Scientist: The target is a MerR-family DNA-binding transcriptional regulator from Actinomycetes: MAESLLDIAEVAERSGLAPSALRFYENRGLIASAGRNGLRRTYRPEVLDRLALIACARGAGFTIAEIARFLLATPDDTKLRAHMAEKARALEEDIARLTRMRDGLRHASTCMHEPLVECPDFKHSFRRSAALTEPSPGR

The starting design is a 67-residue minibinder: SYEGLPPADLVELLKLKARATEKIIYIVETDPRFRGLSPGERERILQALIEEQGRLADRAEEVEARM

Modelled complex:
């Protein structure tokens, strides 16, 4: 119980976050300290999983306020669930775009064109990935 | 230059600045003008603001505890 607590410096090191950011998250109710060891705040080790979830949600485009609501959500919060579905759809589009880019790069790594950027398959892949506008074809 | 303020006034000022920083974070998260930044640029701005808010809140708590 008390033996498994982490102080704020240990949490900062393992999460990659500055102690001031941990303080911000605590003030906003996204994480909770377990107490203090002297002057230092302490946390249950599960805070690391919570911080990883917060980082993931921020990467998906959720605001701090949305994340706070998400952490308390139950299945009957239909507006939040719809918002989660929309974020998932946006991520699906990003995955498709990045997959096409990856495939173009893989092709270019084996392509014999000189220069490599003139490969038609390479140019086609990046046109679809980057801008949704059709560049002039290479020769 | 907050160093010359009475402690109660300093705490109040630090809390006001912390609240203002929270509002700025919300603006960066939601205002369309910031959608034009690359995700990395916006994240760096947000991270800096989050850290500043935390520092202001910590400073306010520290001064308040010594009152």

What does the site look like?

Colleague: It is largely helical and rich in arginine. Binder I25, on helix 1, joins I50 and Q53, on helix 2, around the target's F24. The binder's acidic E22, E43, D58 and E61 meet target arginines. All structures here are computed, and every change in binding is a prediction rather than a measurement.

Scientist: The first candidate has Q47H, G54L and D58S. Q47 hydrogen-bonds to target R58, G54 grazes target S20 and F24, and D58 forms a salt bridge with target R23. What happens?

Colleague: Affinity is expected to fall sharply, and no reliable pose emerges. Lost polar contacts or crowding at position 54 could be responsible.

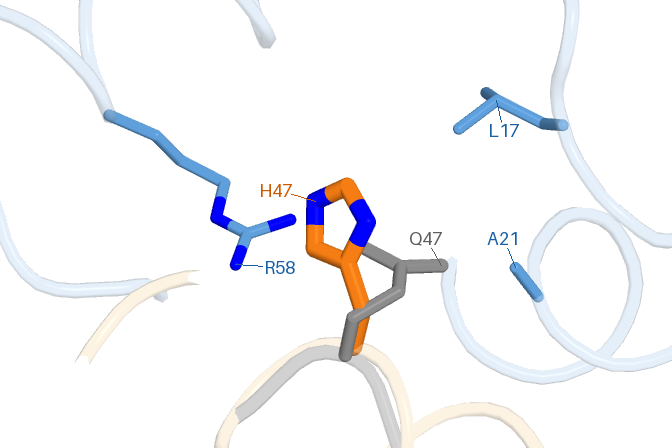
Q47H is overlaid on the parent pose near target L17, A21 and R58, with the old side chain gray, the new orange and the target blue. Dashes in these pictures mark polar contacts in a single prediction; the text goes by what most predictions agree on, which may be fewer bonds.

Scientist: What about E29Q, E43Q and Q47G? E29 rests on target T63 and I64, hydrogen-bonding to the latter's backbone, while E43 and Q47 engage target R58.

Colleague: They are expected to reduce affinity greatly, leaving the binder's placement uncertain. Target R58 would lose both a countercharge and a hydrogen-bonding side chain, which may matter.

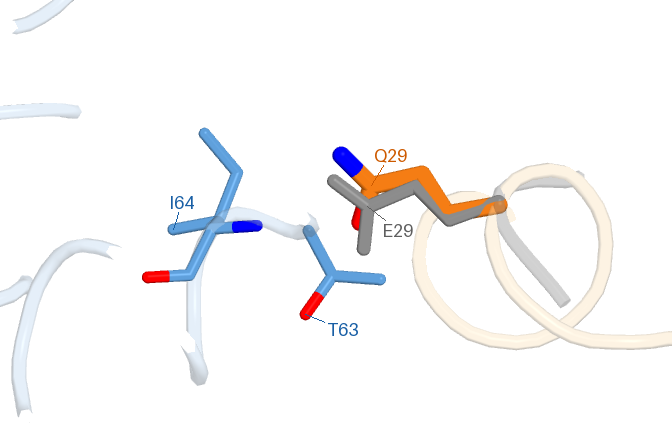
E29Q is superimposed on the parent pose beside target T63 and I64.

Scientist: And I50Q, D58G and E61D? I50 lies against target A21 and F24, D58 pairs with target R23, and E61 with target R23, R36 and R41.

Colleague: Again a large predicted loss, without a dependable pose. Glutamine may suit the nonpolar patch poorly, and glycine may loosen the helix, but their effects cannot be separated.

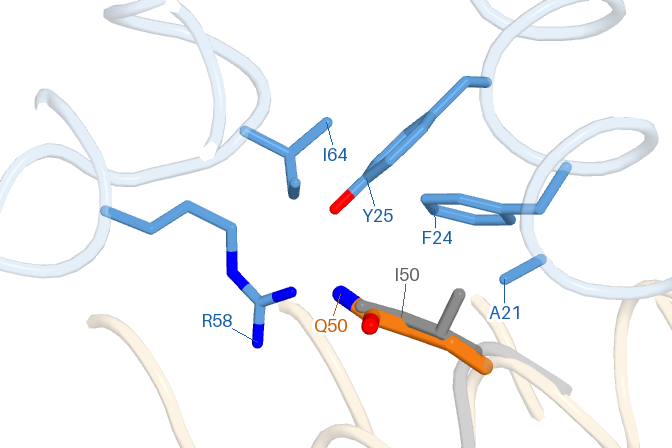
I50Q is placed on the parent pose among target A21, F24, Y25, R58 and I64.

Scientist: Consider I25T, E29L and L46F. On the target, I25 touches F24, E29 meets T63 and I64, and L46 brushes R58.

Colleague: Expected affinity drops steeply, with no convincing complex, so the starting design remains the parent sequence. Possibly threonine covers the aromatic ring less well, and leucine cannot replace glutamate's hydrogen bond.

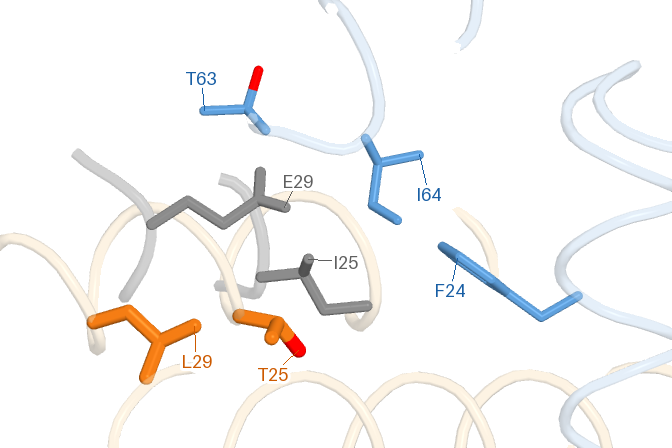
E29L and I25T are overlaid on the parent pose with target F24, T63 and I64.

Scientist: How about L13H, A57L and E61D? L13 has no lasting target contact, A57 just reaches target N27, and E61 pairs with target R23, R36 and R41.

Colleague: This candidate is expected to enhance affinity greatly and becomes the parent sequence. L57 rests against target R23 and N27, D61 keeps salt bridges to target R23 and R36, and H13 stays unengaged. Leucine plausibly fills space that alanine leaves open, although no substitution is isolated. The shorter acid at 61 is evidently acceptable in this combination.

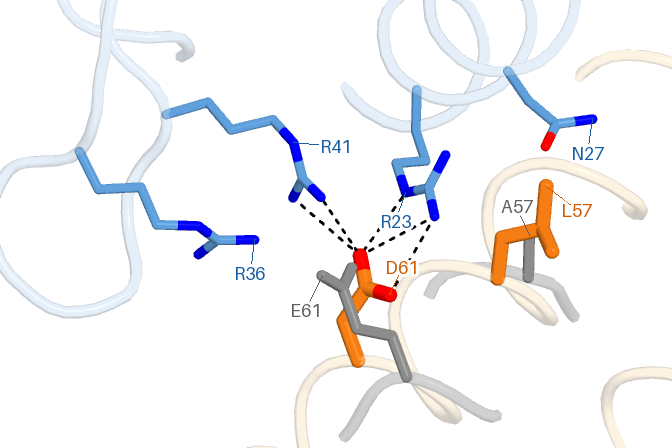
E61D and A57L appear with target R23, N27, R36 and R41.

Scientist: Next come E43D, L46K and A65Q. E43 is salt-bridged to target R58, L46 skims that arginine, and A65 skims target L39.

Colleague: The prediction is much weaker binding, with no trustworthy pose. Shortening the acid while adding a positive charge nearby could disturb the pairing with target R58.

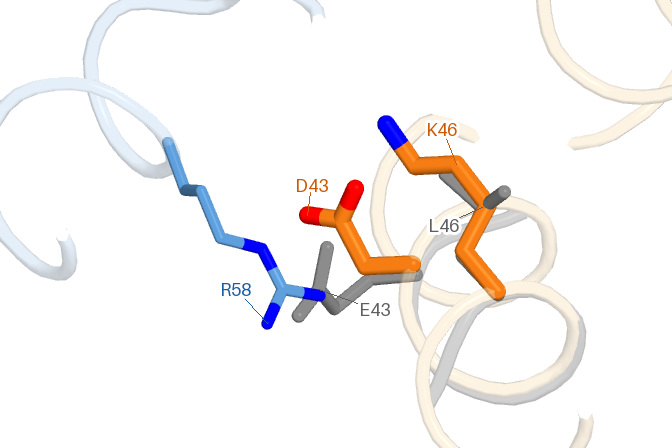
E43D and L46K are set on the parent pose beside target R58.

Scientist: What does E51L do alone? E51 contacts target A18 and has a backbone hydrogen bond with target S20.

Colleague: It is expected to reduce affinity. L51 touches target A21 instead, and both earlier contacts disappear. This spot seems to favor a polar partner over extra hydrophobic surface.

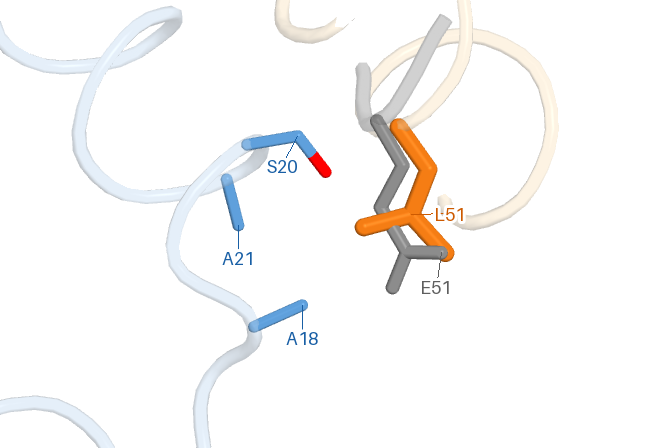
E51L is shown with target A18, S20 and A21.

Scientist: Suppose I50Q, E51V and G54N come together. On the target, I50 covers A21 and F24, E51 meets A18 and S20, and G54 lightly contacts S20, R23 and F24.

Colleague: Predicted affinity falls a long way, and the binder has no settled position. The changes put a polar group on the nonpolar patch, remove a polar group beside it and enlarge a closely placed glycine. Any might contribute.

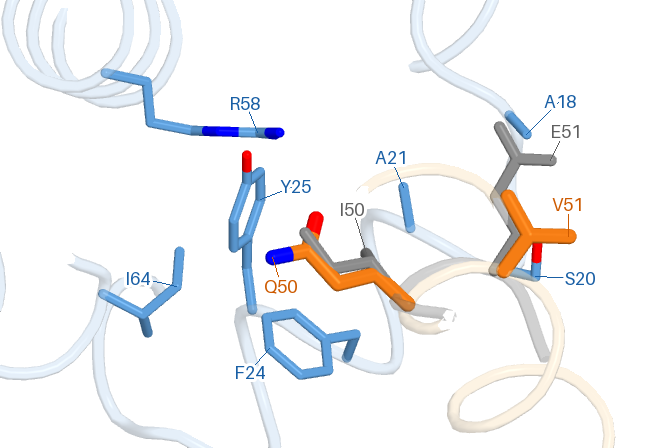
I50Q and E51V are overlaid on the parent pose with target A18, S20, A21, F24, Y25, R58 and I64.

Scientist: And D58M alone? D58 lies against target R23 and forms a salt bridge with it.

Colleague: That substitution is expected to enhance affinity, and it joins the parent sequence. M58 contacts target P19, S20 and R23, while binder A65 settles against target L39. Broader packing apparently outweighs the salt bridge. Arginine has a hydrocarbon stem as well as a charged tip, so its neighbor need not be acidic.

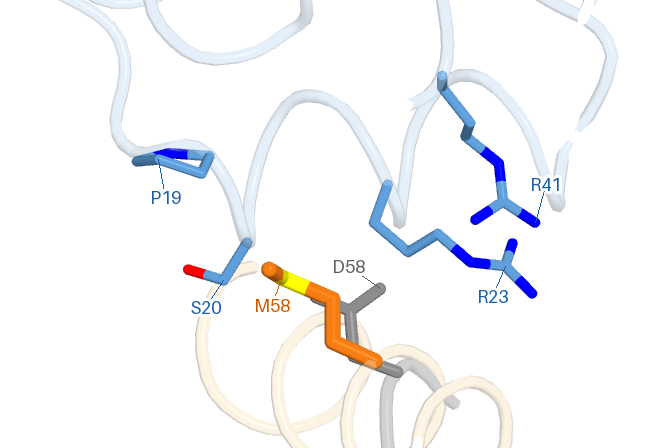
D58M appears among target P19, S20, R23 and R41.

Scientist: What about S38P, at a binder loop position with no persistent target contact?

Colleague: Predicted affinity is essentially unchanged, so serine stays. Proline does not engage the target either, and any loop stiffening brings no evident benefit.

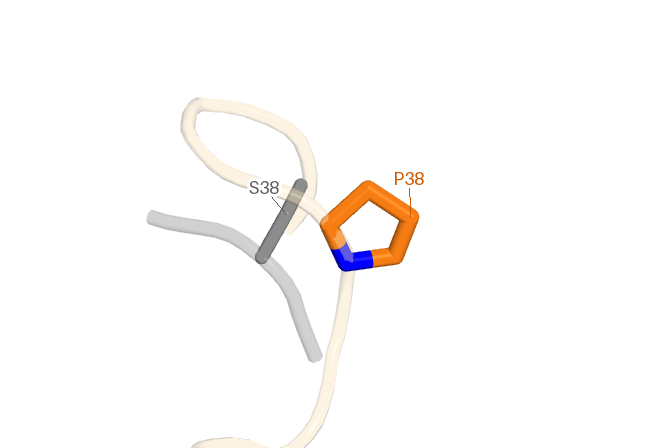
S38P is shown with no target residue close enough to draw.

Scientist: Take I25L, I50L and G54E. Both isoleucines touch target F24, I50 also meets target A21, and G54 grazes target S20, R23 and F24.

Colleague: A large reduction in affinity is expected, with no credible pose. Leucine's different branching may fit poorly, or glutamate may lack room. Each replacement of G54 so far accompanies a large predicted loss, though always alongside other substitutions.

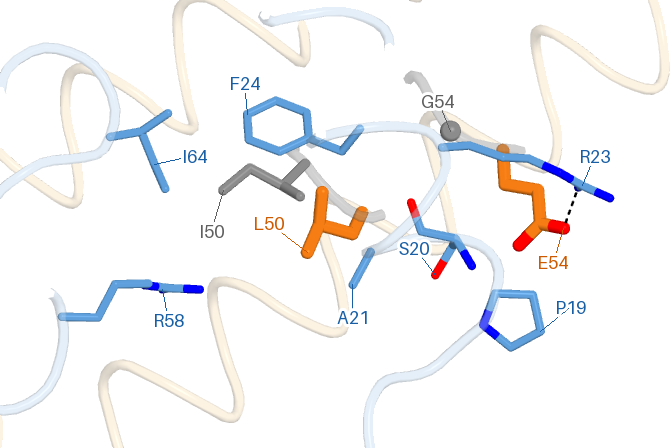
I50L and G54E are superimposed on the parent pose near target P19, S20, A21, R23, F24, R58 and I64.

Scientist: How do K17R, T21I and Q53A fare? K17 and T21, on helix 1, lack steady target partners, while Q53 leans on target F24.

Colleague: Together they are expected to enhance affinity, and all are carried forward. A53 still touches target F24, R17 and I21 remain unengaged, and binder E29 loses its packing against target I64. These contacts do not explain the gain, though alanine's preference for helices might contribute.

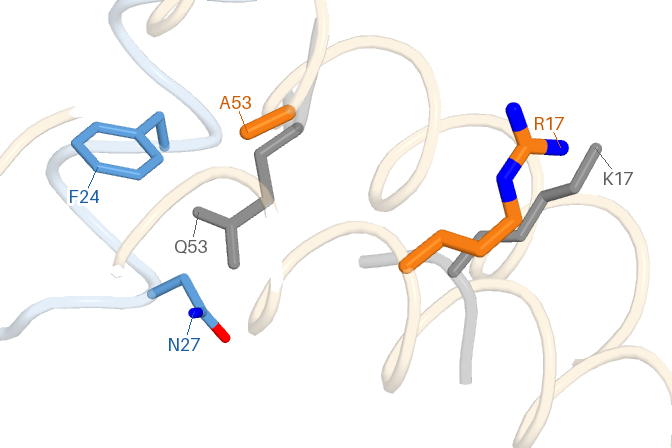
Q53A and K17R are shown with target F24 and N27.

Scientist: And G36A? That loop glycine has no regular contact with the target.

Colleague: It is expected to leave affinity about the same and is not kept. Alanine gains no stable contact, which probably explains the indifference.

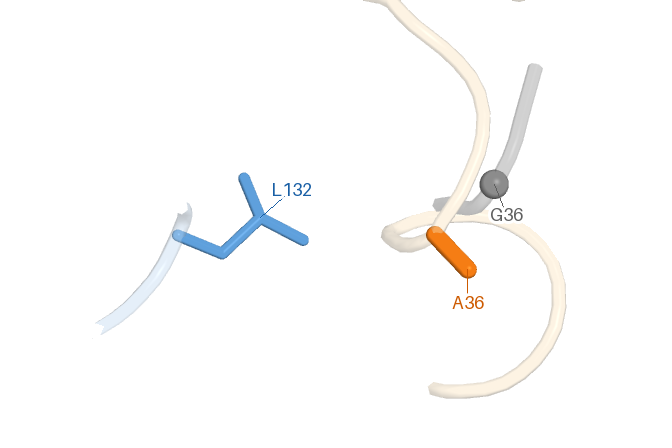
G36A appears with target L132.

Scientist: What of Y2E, V11I and A20R? Y2 is in a loop, the others are on helix 1, and none consistently touches the target.

Colleague: Predicted binding hardly moves, and the parent sequence stands. The replacements also stay off the interface, so their charges presumably matter little.

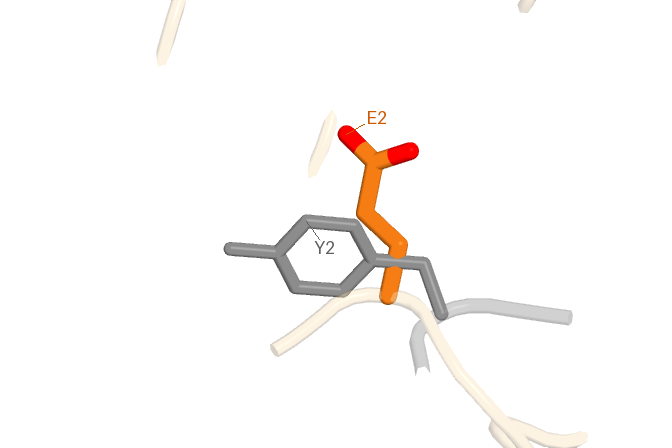
Y2E is shown without any target residue in drawing range.

Scientist: Another candidate has E29I, E41R and L57Q. E29 touches target T63 and hydrogen-bonds to the backbone of target I64. E41 has no steady partner, and L57 rests on target R23 and N27.

Colleague: This set is expected to reduce affinity. I29 still touches target T63 but loses the hydrogen bond, Q57 keeps leucine's neighbors, and binder R41 is unengaged. Binder Y26 gains contact with target T63, while A65 loses target L39. The missing bond and a more polar residue at 57 are both plausible causes.

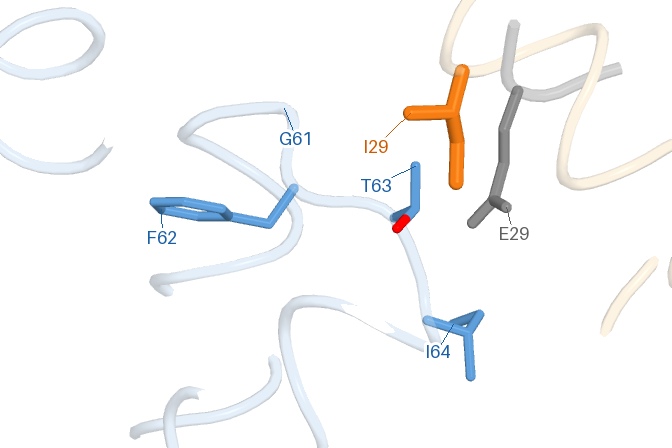
E29I is shown beside target G61, F62, T63 and I64.

Scientist: Then E43S, A53K and R55A? E43 pairs with target R58, A53 sits against target F24, and R55 brushes target S20.

Colleague: Much lower affinity is predicted, and no pose is reliable. Serine cannot supply the salt bridge, and lysine may be too bulky or charged beside the aromatic ring.

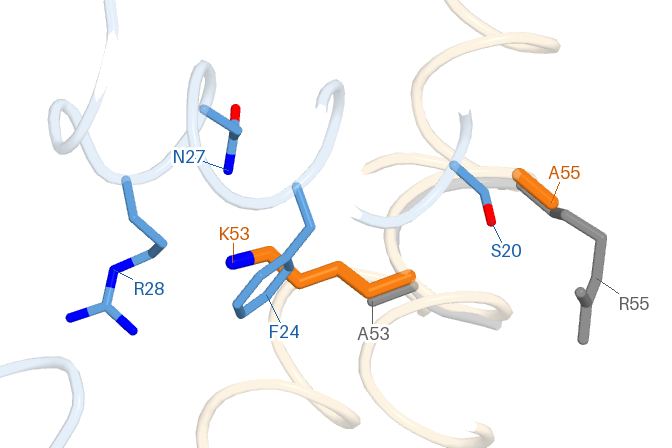
A53K and R55A are overlaid on the parent pose with target S20, F24, N27 and R28.

Scientist: What about E29D, E43D and L57G? On the target, E29 engages T63 and I64, E43 engages R58, and L57 covers R23 and N27.

Colleague: Affinity is expected to decline. Both aspartates preserve the glutamates' contacts, but G57 only grazes target R23. Binder E22 loses its packing and salt bridge with target R28, and A65 loses target L39, although R55 now packs against target S20. Removing leucine is a reasonable suspect, but the shorter acids could also shift the binder.

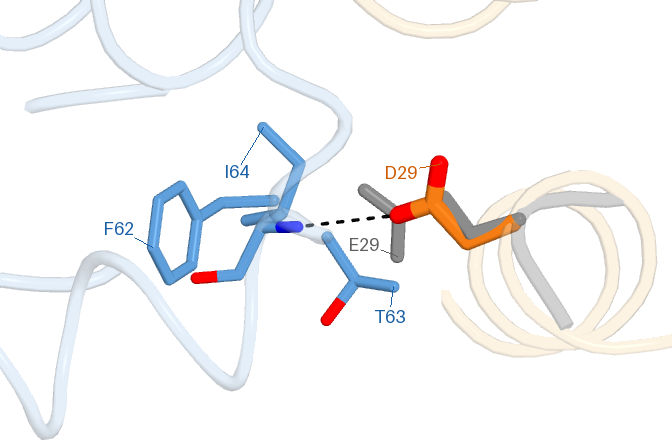
E29D appears beside target F62, T63 and I64.

Scientist: And K23E, where the helix 1 lysine has no sustained target contact?

Colleague: No appreciable change in affinity is expected, so lysine stays. E23 finds no target partner either. Binder E22 loses its salt bridge to target R28, suggesting that this pairing is dispensable here.

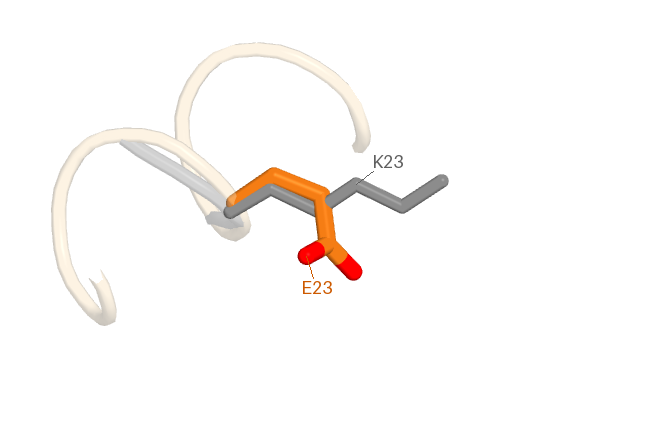
K23E is shown with no target residue near enough to include.

Scientist: Which design comes out best overall?

Colleague: The one carrying L13H, K17R, T21I, Q53A, A57L, D58M and E61D. Its interface is confidently modelled, and its expected affinity is far above the starting design's. Its sequence is: SYEGLPPADLVEHLKLRARAIEKIIYIVETDPRFRGLSPGERERILQALIEEAGRLLMRADEVEARM

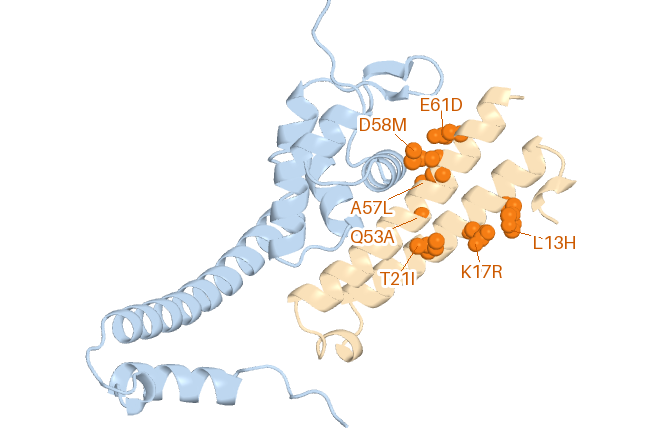
The whole final complex shows the target in pale blue and the binder in pale orange, with side chains that differ from the start as orange spheres.

Scientist: So what does this target want from a binder?

Colleague: The predictions favor a nonpolar center, with binder I25, I50 and a small A53 around target F24, and glycine retained at 54. Beside it, they favor hydrophobic L57 and M58 against target R23, with A65 reaching target L39. Of the gains, only methionine's is isolated.

Around that center they favor acidic side chains: E29 at the backbone of target I64, E43 at target R58, E51 at target A18 and S20, and D61, which pairs with target R23 and R41 in the final model.

They disfavor leucine at 51. With less certainty, because these substitutions come in groups, they also disfavor polar residues at 25 or 50, lysine at 53, bulk at 54, glutamine or glycine at 57, and removing the acids at 29 or 43. Candidates that alter only positions off the interface leave predicted affinity about where it is.